# Side-chain changes in a minibinder against a DUF47 domain-containing protein

The surface covered by the binder was a long, largely helical face of a DUF47 domain-containing protein from Alphaproteobacteria. It comprised a stretch rich in aspartate and glutamate and a nonpolar patch bordered by further acidic residues.

Target sequence: MLMRLFRSLMPQDERFIERFCRHSENVVGGAMAFRDMLAGKASVEACYAELCRFEDAADEVTRETVTAIHRSFVTPFDRSQILDLSTALDDTIDLMKEAGRRIRRYDVAFTPQMRDMAECALRATIEIRDAMPLLGAIQSNVSRLSQMQRQVRAAESEADDLLDAGLRALFEGTSSAGHKLTVEKVYDLVESVVDRCEDVADVIEGIVIEQV

Starting binder, 71 residues: MNRKERKAVKREIREAVRAFKQQLFEGLFFLEQMGVPVTNEMWRKIHDFTQEEGKRLLKTFDEYVEREARR

Co-folded model of the target and the binder:
Amino acid sequence: MLMRLFRSLMPQDERFIERFCRHSENVVGGAMAFRDMLAGKASVEACYAELCRFEDAADEVTRETVTAIHRSFVTPFDRSQILDLSTALDDTIDLMKEAGRRIRRYDVAFTPQMRDMAECALRATIEIRDAMPLLGAIQSNVSRLSQMQRQVRAAESEADDLLDAGLRALFEGTSSAGHKLTVEKVYDLVESVVDRCEDVADVIEGIVIEQV
Amino acid sequence: MNRKERKAVKREIREAVRAFKQQLFEGLFFLEQMGVPVTNEMWRKIHDFTQEEGKRLLKTFDEYVEREARR
Repeated sequence: MLMRLFRSLMPQDERFIERFCRHSENVVGGAMAFRDMLAGKASVEACYAELCRFEDAADEVTRETVTAIHRSFVTPFDRSQILDLSTALDDTIDLMKEAGRRIRRYDVAFTPQMRDMAECALRATIEIRDAMPLLGAIQSNVSRLSQMQRQVRAAESEADDLLDAGLRALFEGTSSAGHKLTVEKVYDLVESVVDRCEDVADVIEGIVIEQV
Repeated sequence: MNRKERKAVKREIREAVRAFKQQLFEGLFFLEQMGVPVTNEMWRKIHDFTQEEGKRLLKTFDEYVEREARR
């Protein structure tokens, strides 16, 4: 059974929200693969392959959203904000894939702080995903959307603390300059993924403020 | 300055600070390859300095935006 038939019968507003739900599910899938890579739960190559698969699926949803913006007479909120949210979601999983690609080449042992930072990113993407259906009724969901923003900021703050602790431990150790530089590059990539999750939450906040 | 523009500027600031920190770490790496003594404290100070200055830049920008909003 093709779910595309059910989607074509939805009102235009609900079809955009449905696309955001699917988009964010793929972002969560990417974040899980990224976390699994840094946690050593599967081979780096297997985790990277999963990242690529989720990124491909997310890219497909982006194309659907862009096409629908041009063809729809009615949208759930401003068209530029729909595009901004779709772009922010796409940028997040694109960065996870790029980070994963670079990290697999460095061949360094992953630290507990790197794993825990990736877990922060995953929690942030889950909060973002759970917010997507709420965009169909923003005014009745302001409190829950505000809670999402607070949770994503808390995850980012925790990741910042983990980064500081991880780099302090690295710089207090006796490893070579080459090792320090490489491990710092991995920390930088993981931090940038968390930052992009916060950017998505910021776009959602902007949508909420304009509706209230 | 609207909300979208404000967030874009803050992202540019964060990325600039990140790039600057990375260049300084590469400088330490090259010094050590040349045989110049590089201490663990040098690595730590670069991290602490760039983190502190990054926060200061973002705060300065936020204060500017808030001041202009009162006009």

Helix 1 of the binder laid basic side chains along the acidic stretch, which included target D188, E191, D195, D199, D202 and E205. Its far end joined helix 2 over the patch formed by target L167, F171, A177 and L181. Binding was never measured, and all structures and outcomes described here were computed predictions. Each variant was made from the running best and compared with it.

## The nonpolar patch

The H47Y mutant was expected to bind the target more avidly than the starting design and became the running best. On helix 2, tyrosine kept the histidine's hydrogen bond to target D164 and its contacts with L167 and F171. The larger ring may have better suited this boundary between polar and nonpolar surface. Elsewhere, binder K21 and Q22 gained polar contacts with target D188.

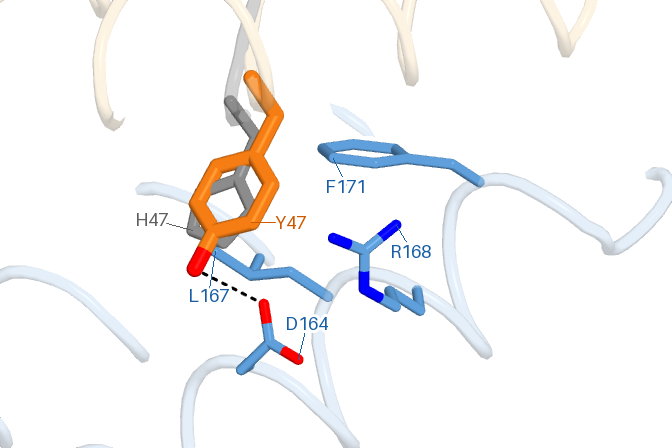
H47Y beside target D164, L167, R168 and F171, with the old side chain in gray, the new one in orange and target residues in blue. Here and below, any dashes link polar atoms that lie close in one sampled model; the description keeps to bonds found in a majority of the models.

For this binder, F29Y was predicted to be binding-neutral, and it was not retained. Either ring on helix 1 rested against target A177, G178 and L181, and the added hydroxyl found no new partner.

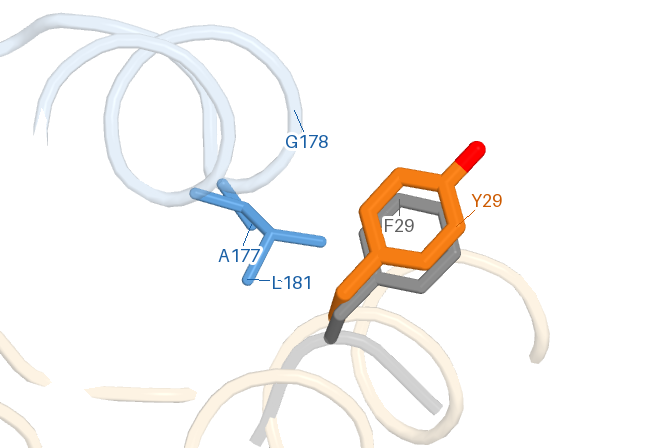
F29Y beside target A177, G178 and L181.

The F25Y variant was predicted to bind less avidly than the running best. Tyrosine met target F171 and E184 as phenylalanine had, so the local contacts did not explain the decline. Elsewhere, binder Q22 lost its hydrogen bond to target D188, and binder N40 its bond to the backbone of target E172.

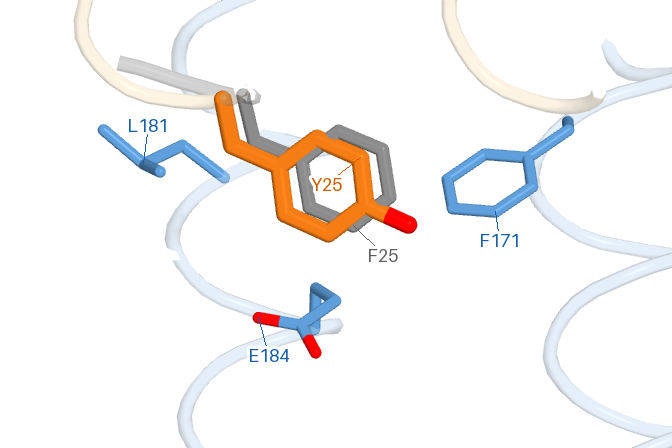
F25Y with target F171, L181 and E184.

## The acidic surfaces flanking the patch

The predicted effect of K7L+W43L+Q51K was to raise affinity, and this variant became the running best. Binder Q51 had lacked a stable partner, whereas K51 formed salt bridges with target D160 and D164. Binder L7 stayed against target D202 without the former salt bridge, and binder L43 kept target F171 and K180 but no longer reached A177 or L181. The new charge pairing may have outweighed these losses, although no mutation was tested alone.

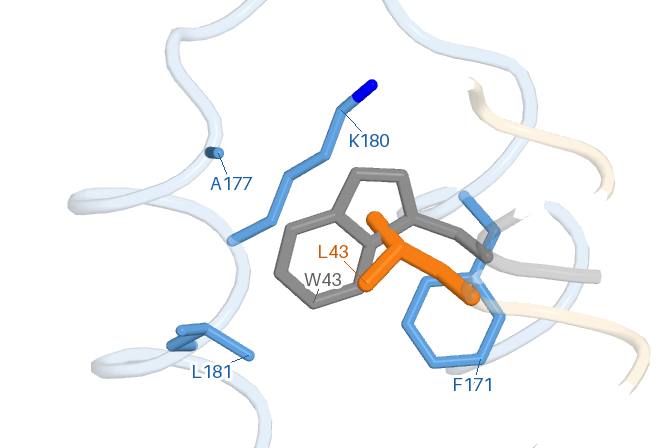
W43L among target F171, A177, K180 and L181.

With R11H+F25M+L43I on the binder, computed affinity decreased sharply relative to the running best. Binder H11 hydrogen-bonded to target R196 but lacked the arginine's salt bridge to D91. Binder M25 lost contact with target E184, while I43 kept the leucine's partners. Salt bridges from binder E15 to target R196 and from binder R18 to target D188 also disappeared, suggesting a weakened charge network along helix 1.

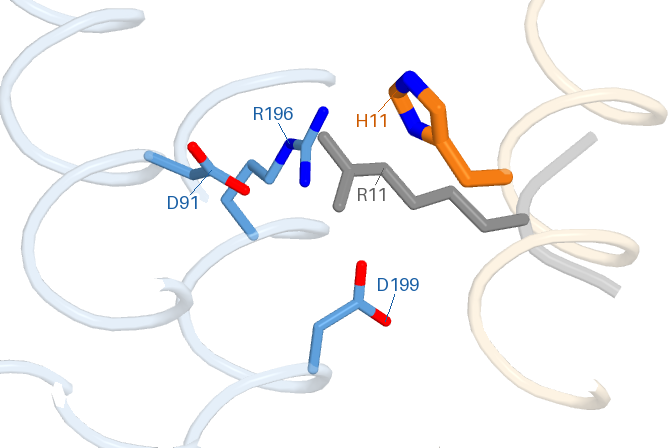
R11H near target D91, R196 and D199.

The L7N+R11H+Y47I mutant was expected to bind far less avidly than the running best. Binder N7 only grazed the surface around target D202, and histidine at position 11 again gave up the bridge to target D91. Binder I47 preserved contact with target L167 and F171 but had no hydroxyl to offer D164. The loss of these polar interactions may have contributed.

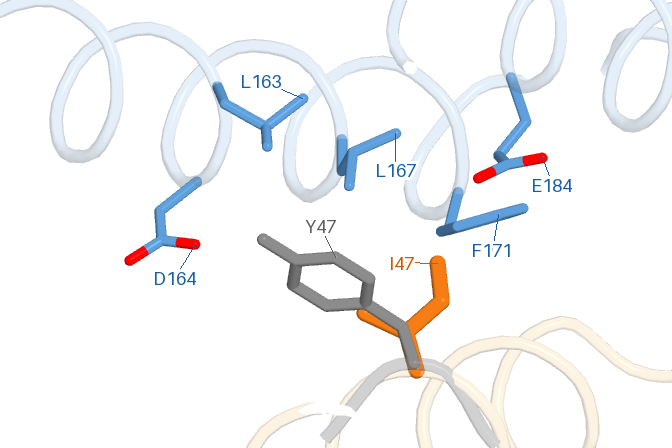
Y47I beside target L163, D164, L167 and F171.

For this binder, R18S+Q22K+V38F was predicted to hinder binding severely. Previously, binder R18 had paired with target D188, E191 and D195, binder Q22 had hydrogen-bonded to target E184, and V38 in the binder's loop had brushed target A177. The variant could not be placed reliably, leaving its contacts unknown, but a short, neutral serine could hardly have replaced the arginine's salt bridges.

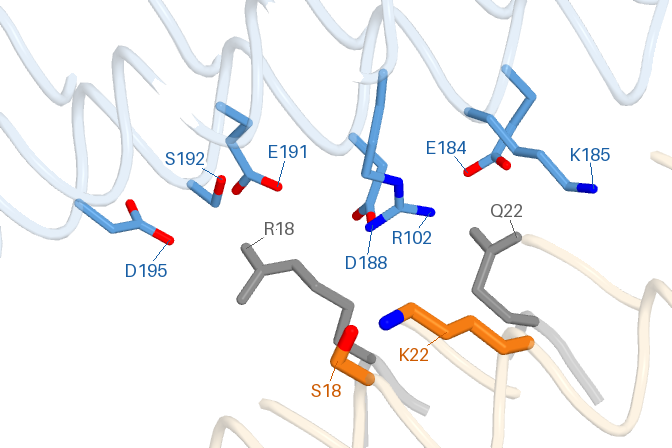
R18S+Q22K laid onto the earlier design's pose, near target E184, D188, E191 and D195.

The R14K+F25Y+F29Y variant was predicted to bind more avidly than the running best and replaced it. Binder position 14 switched its salt bridge from target D199 to D195, which binder R11 also engaged as binder R18 released it. The tyrosines kept the phenylalanines' partners, target L181 and E184 at position 25 and target G178 and L181 at position 29. Because F25Y alone had been unfavorable and F29Y neutral, K14 was a plausible contributor, but the binder had changed since those variants and the credit could not be assigned.

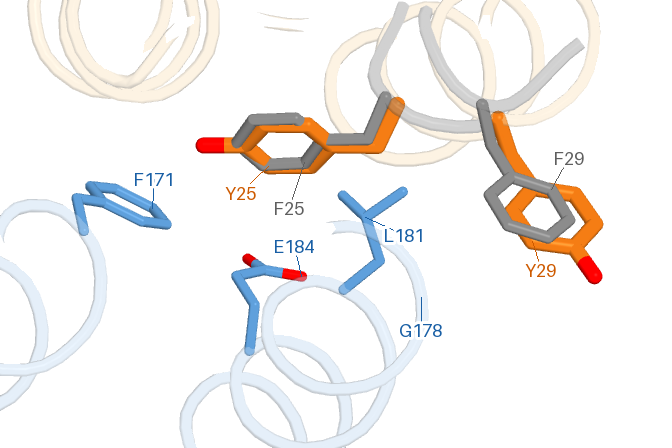
F25Y+F29Y with target F171, G178, L181 and E184.

## Binder helix 2 and the adjoining part of helix 1

The modelled effect of L43A+R44A+Y47V was to lower affinity greatly. Binder A43 lost target K180, and binder V47 touched target F171 and E184 in place of the tyrosine's partners L163, D164 and L167. Alanine at position 44 removed a positive charge near target R168, but any relief was apparently too small to offset the loss of packing and of the hydrogen bond to D164.

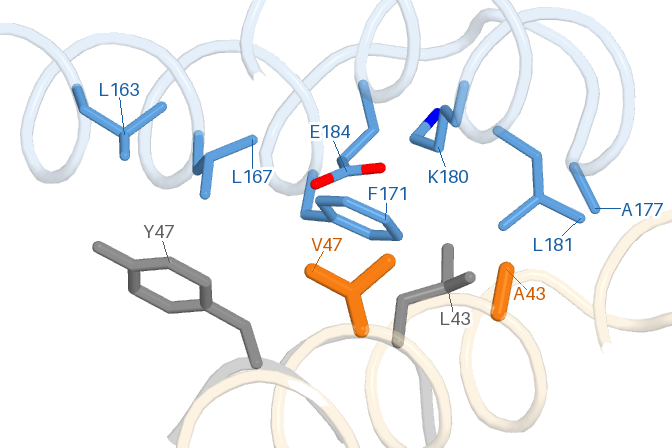
L43A+Y47V over target L163, L167, F171, K180 and L181.

With N40D+Y47D+K51D on the binder, predicted affinity fell far below that of the running best, and no trustworthy arrangement of the complex emerged. Binder N40 had hydrogen-bonded to target K180 and the F171 backbone, while binder Y47 and K51 had both engaged target D164. Aspartates at positions 47 and 51 would have faced the target's D160 and D164, making repulsion a reasonable inference.

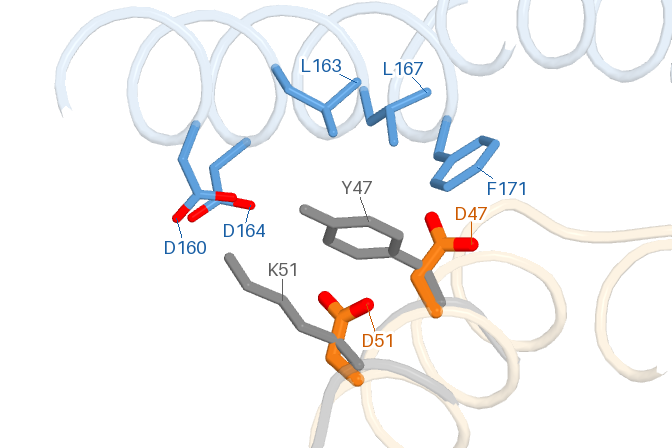
Y47D+K51D laid onto the earlier design's pose, near target D160, L163, D164 and L167.

The L7K+Q22N+Y25D mutant was expected to bind much less avidly than the running best. Binder K7 restored the salt bridge to target D202, but the shorter amide at position 22 lost its hydrogen bond to target E184. Binder D25 put a carboxylate near that same glutamate, where a ring had rested, and probably repelled it. Binder R18 also parted from target D188.

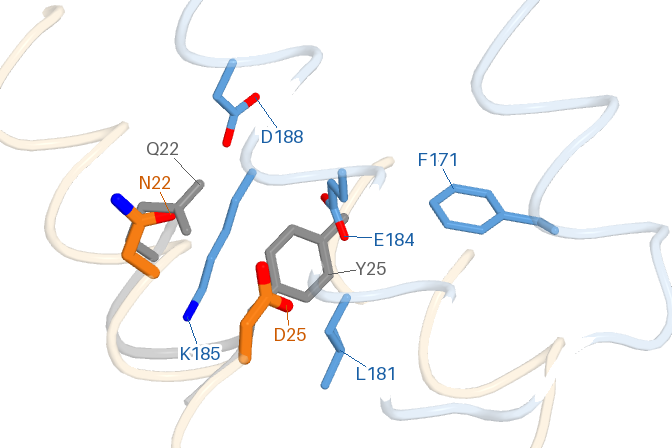
Q22N+Y25D beside target L181, E184, K185 and D188.

For this binder, Y29F+N40R+Y47F was predicted to hinder binding strongly. Binder F29 remained on the patch, against target A177, K180 and L181. Binder R40 lay against target F171 and E172 without the asparagine's hydrogen bonds, and binder F47 touched target D164 but could not bond to it. The result was consistent with a role for these hydrogen bonds, without separating their contributions.

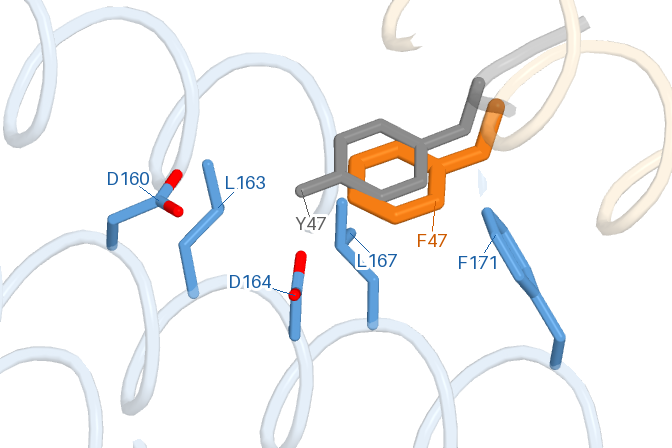
Y47F with target L163, D164, L167 and F171.

## The binder's arginines and the edges of the patch

The R11Y+L43V+R44D variant was expected to bind far less avidly than the running best. Binder Y11 made only glancing contact where arginine had paired with target D195 and D199. Binder V43 stayed on the patch and binder D44 gained a salt bridge to target K180, but the whole binder shifted and its R3 lost hold of target D202 and E205. The new ion pair apparently did not compensate for the losses along helix 1.

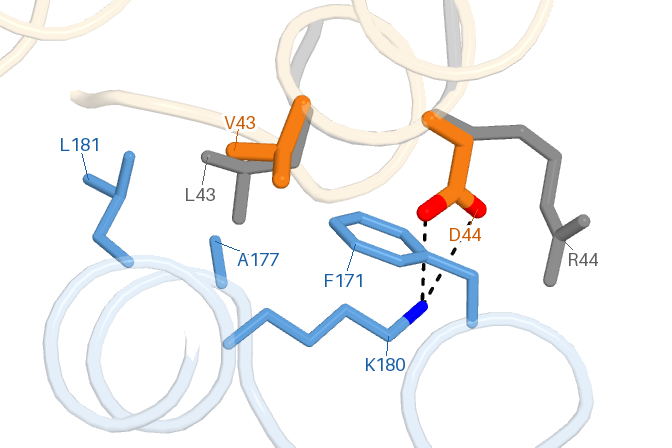
L43V+R44D near target F171, A177, K180 and L181, with the old binder laid onto the new pose.

The computed effect of R11K+Y25L+E32L was a large drop in affinity. Although still positive, binder K11 made no salt bridge to target D195 or D199 and remained near the like charge of target R196. Binder K14 also lost target D195. The leucines kept their predecessors' partners, so the contacts pointed tentatively to a need for arginine's longer reach and branched charged group.

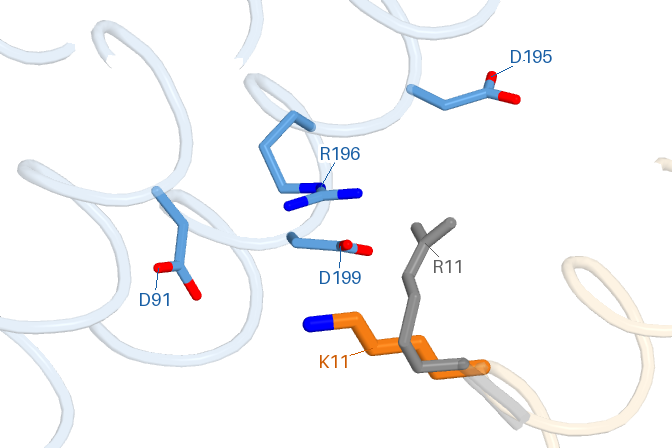
R11K near target D91, D195, R196 and D199.

With R18Y+Y29H+R44E on the binder, predicted affinity decreased relative to the running best. Binder Y18 merely skimmed target D188 and E191, the arginine's salt-bridge partners, and binder H29 kept little contact with target G178 and L181. Binder E44 reached target F171 but exchanged one like-charged neighbor, target R168, for another, E172. Any of these changes could have contributed.

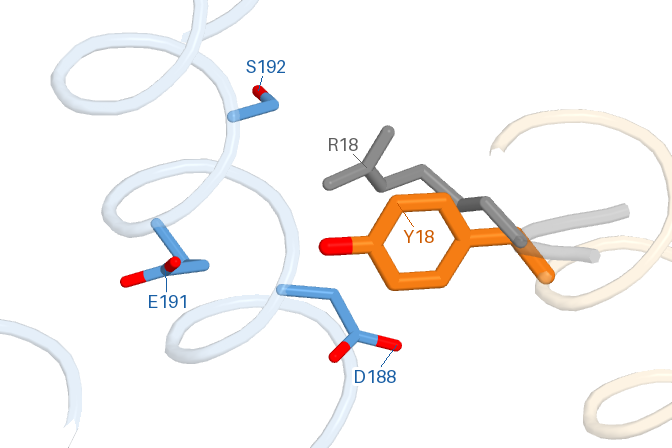
R18Y beside target D188, E191 and S192.

The R18L mutant was expected to bind less avidly than the running best. Leucine still touched target D188 but lost contact with S192 and the salt bridges to D188 and E191. This single mutation isolated binder position 18 and suggested that nonpolar contact was an inadequate substitute for charge pairing there.

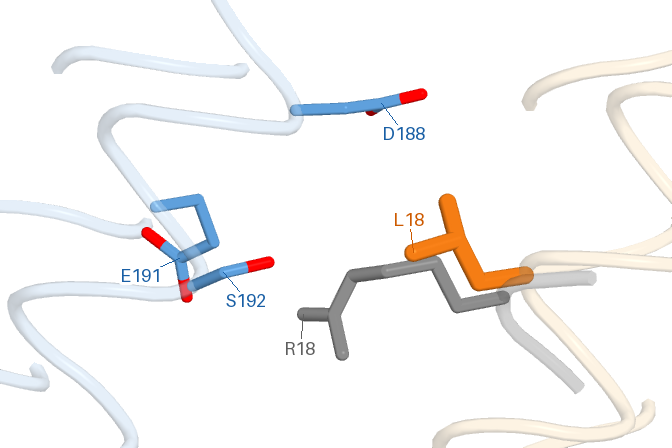
R18L beside target D188, E191 and S192.

For this binder, L43W+Y47N+K51L was predicted to hinder binding greatly. Binder W43 reached target A177 in place of L181, binder N47 contacted only target F171, and binder L51 found no lasting partner. The hydrogen bond and salt bridges from helix 2 to target D160 and D164 were gone, and the larger ring at position 43 seemingly could not make up for them.

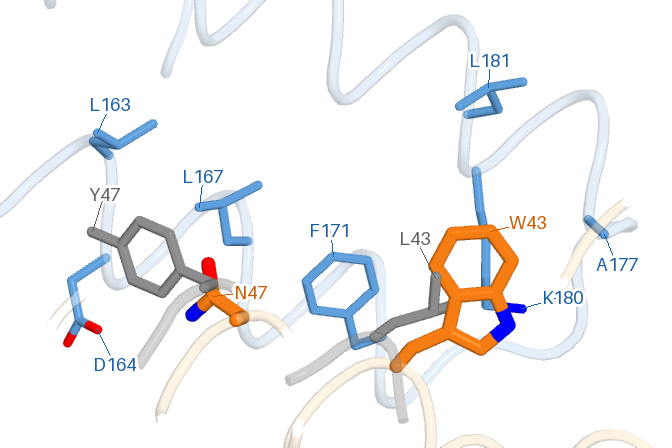
L43W+Y47N among target D164, L167, F171, A177 and K180.

## The whole interface

The best design was the variant obtained with R14K+F25Y+F29Y. Relative to the starting binder it carried K7L+R14K+F25Y+F29Y+W43L+H47Y+Q51K, and it was predicted to bind far more avidly, with a confidently modelled interface.

Final sequence: MNRKERLAVKREIKEAVRAFKQQLYEGLYFLEQMGVPVTNEMLRKIYDFTKEEGKRLLKTFDEYVEREARR

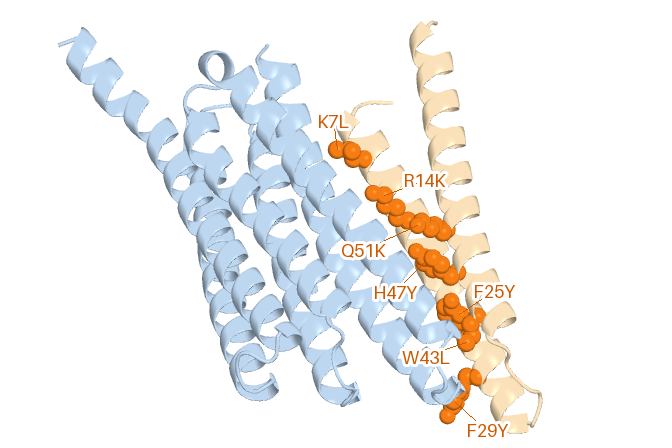
The whole final complex, with the target in pale blue, the binder in pale orange and side chains that differ from the start as orange spheres.

The predictions favored long, basic side chains along the acidic stretch: binder R11 facing target D195 and D199, binder K14 facing target D195, and binder R18 facing target D188 and E191. On helix 2 they favored Y47, which combined nonpolar contact with a hydrogen bond to target D164, together with binder K51 opposite target D160 and D164 and binder N40 bonded to the patch's edge. Over the patch itself, the better designs carried aromatic rings at binder positions 25 and 29, and leucine sufficed at 43. Single mutations supported the choices at 18 and 47, whereas the other preferences were inferred from combinations.

Positive charge was not uniformly favored, since the best design did without it at position 7 and the variant with lysine at 11 fared poorly. The predictions chiefly argued against replacing the arginines at 11 and 18, shrinking the tyrosine at 47 or removing its hydroxyl, and placing acidic side chains at 25, 47 or 51, where they would face the target's own carboxylates.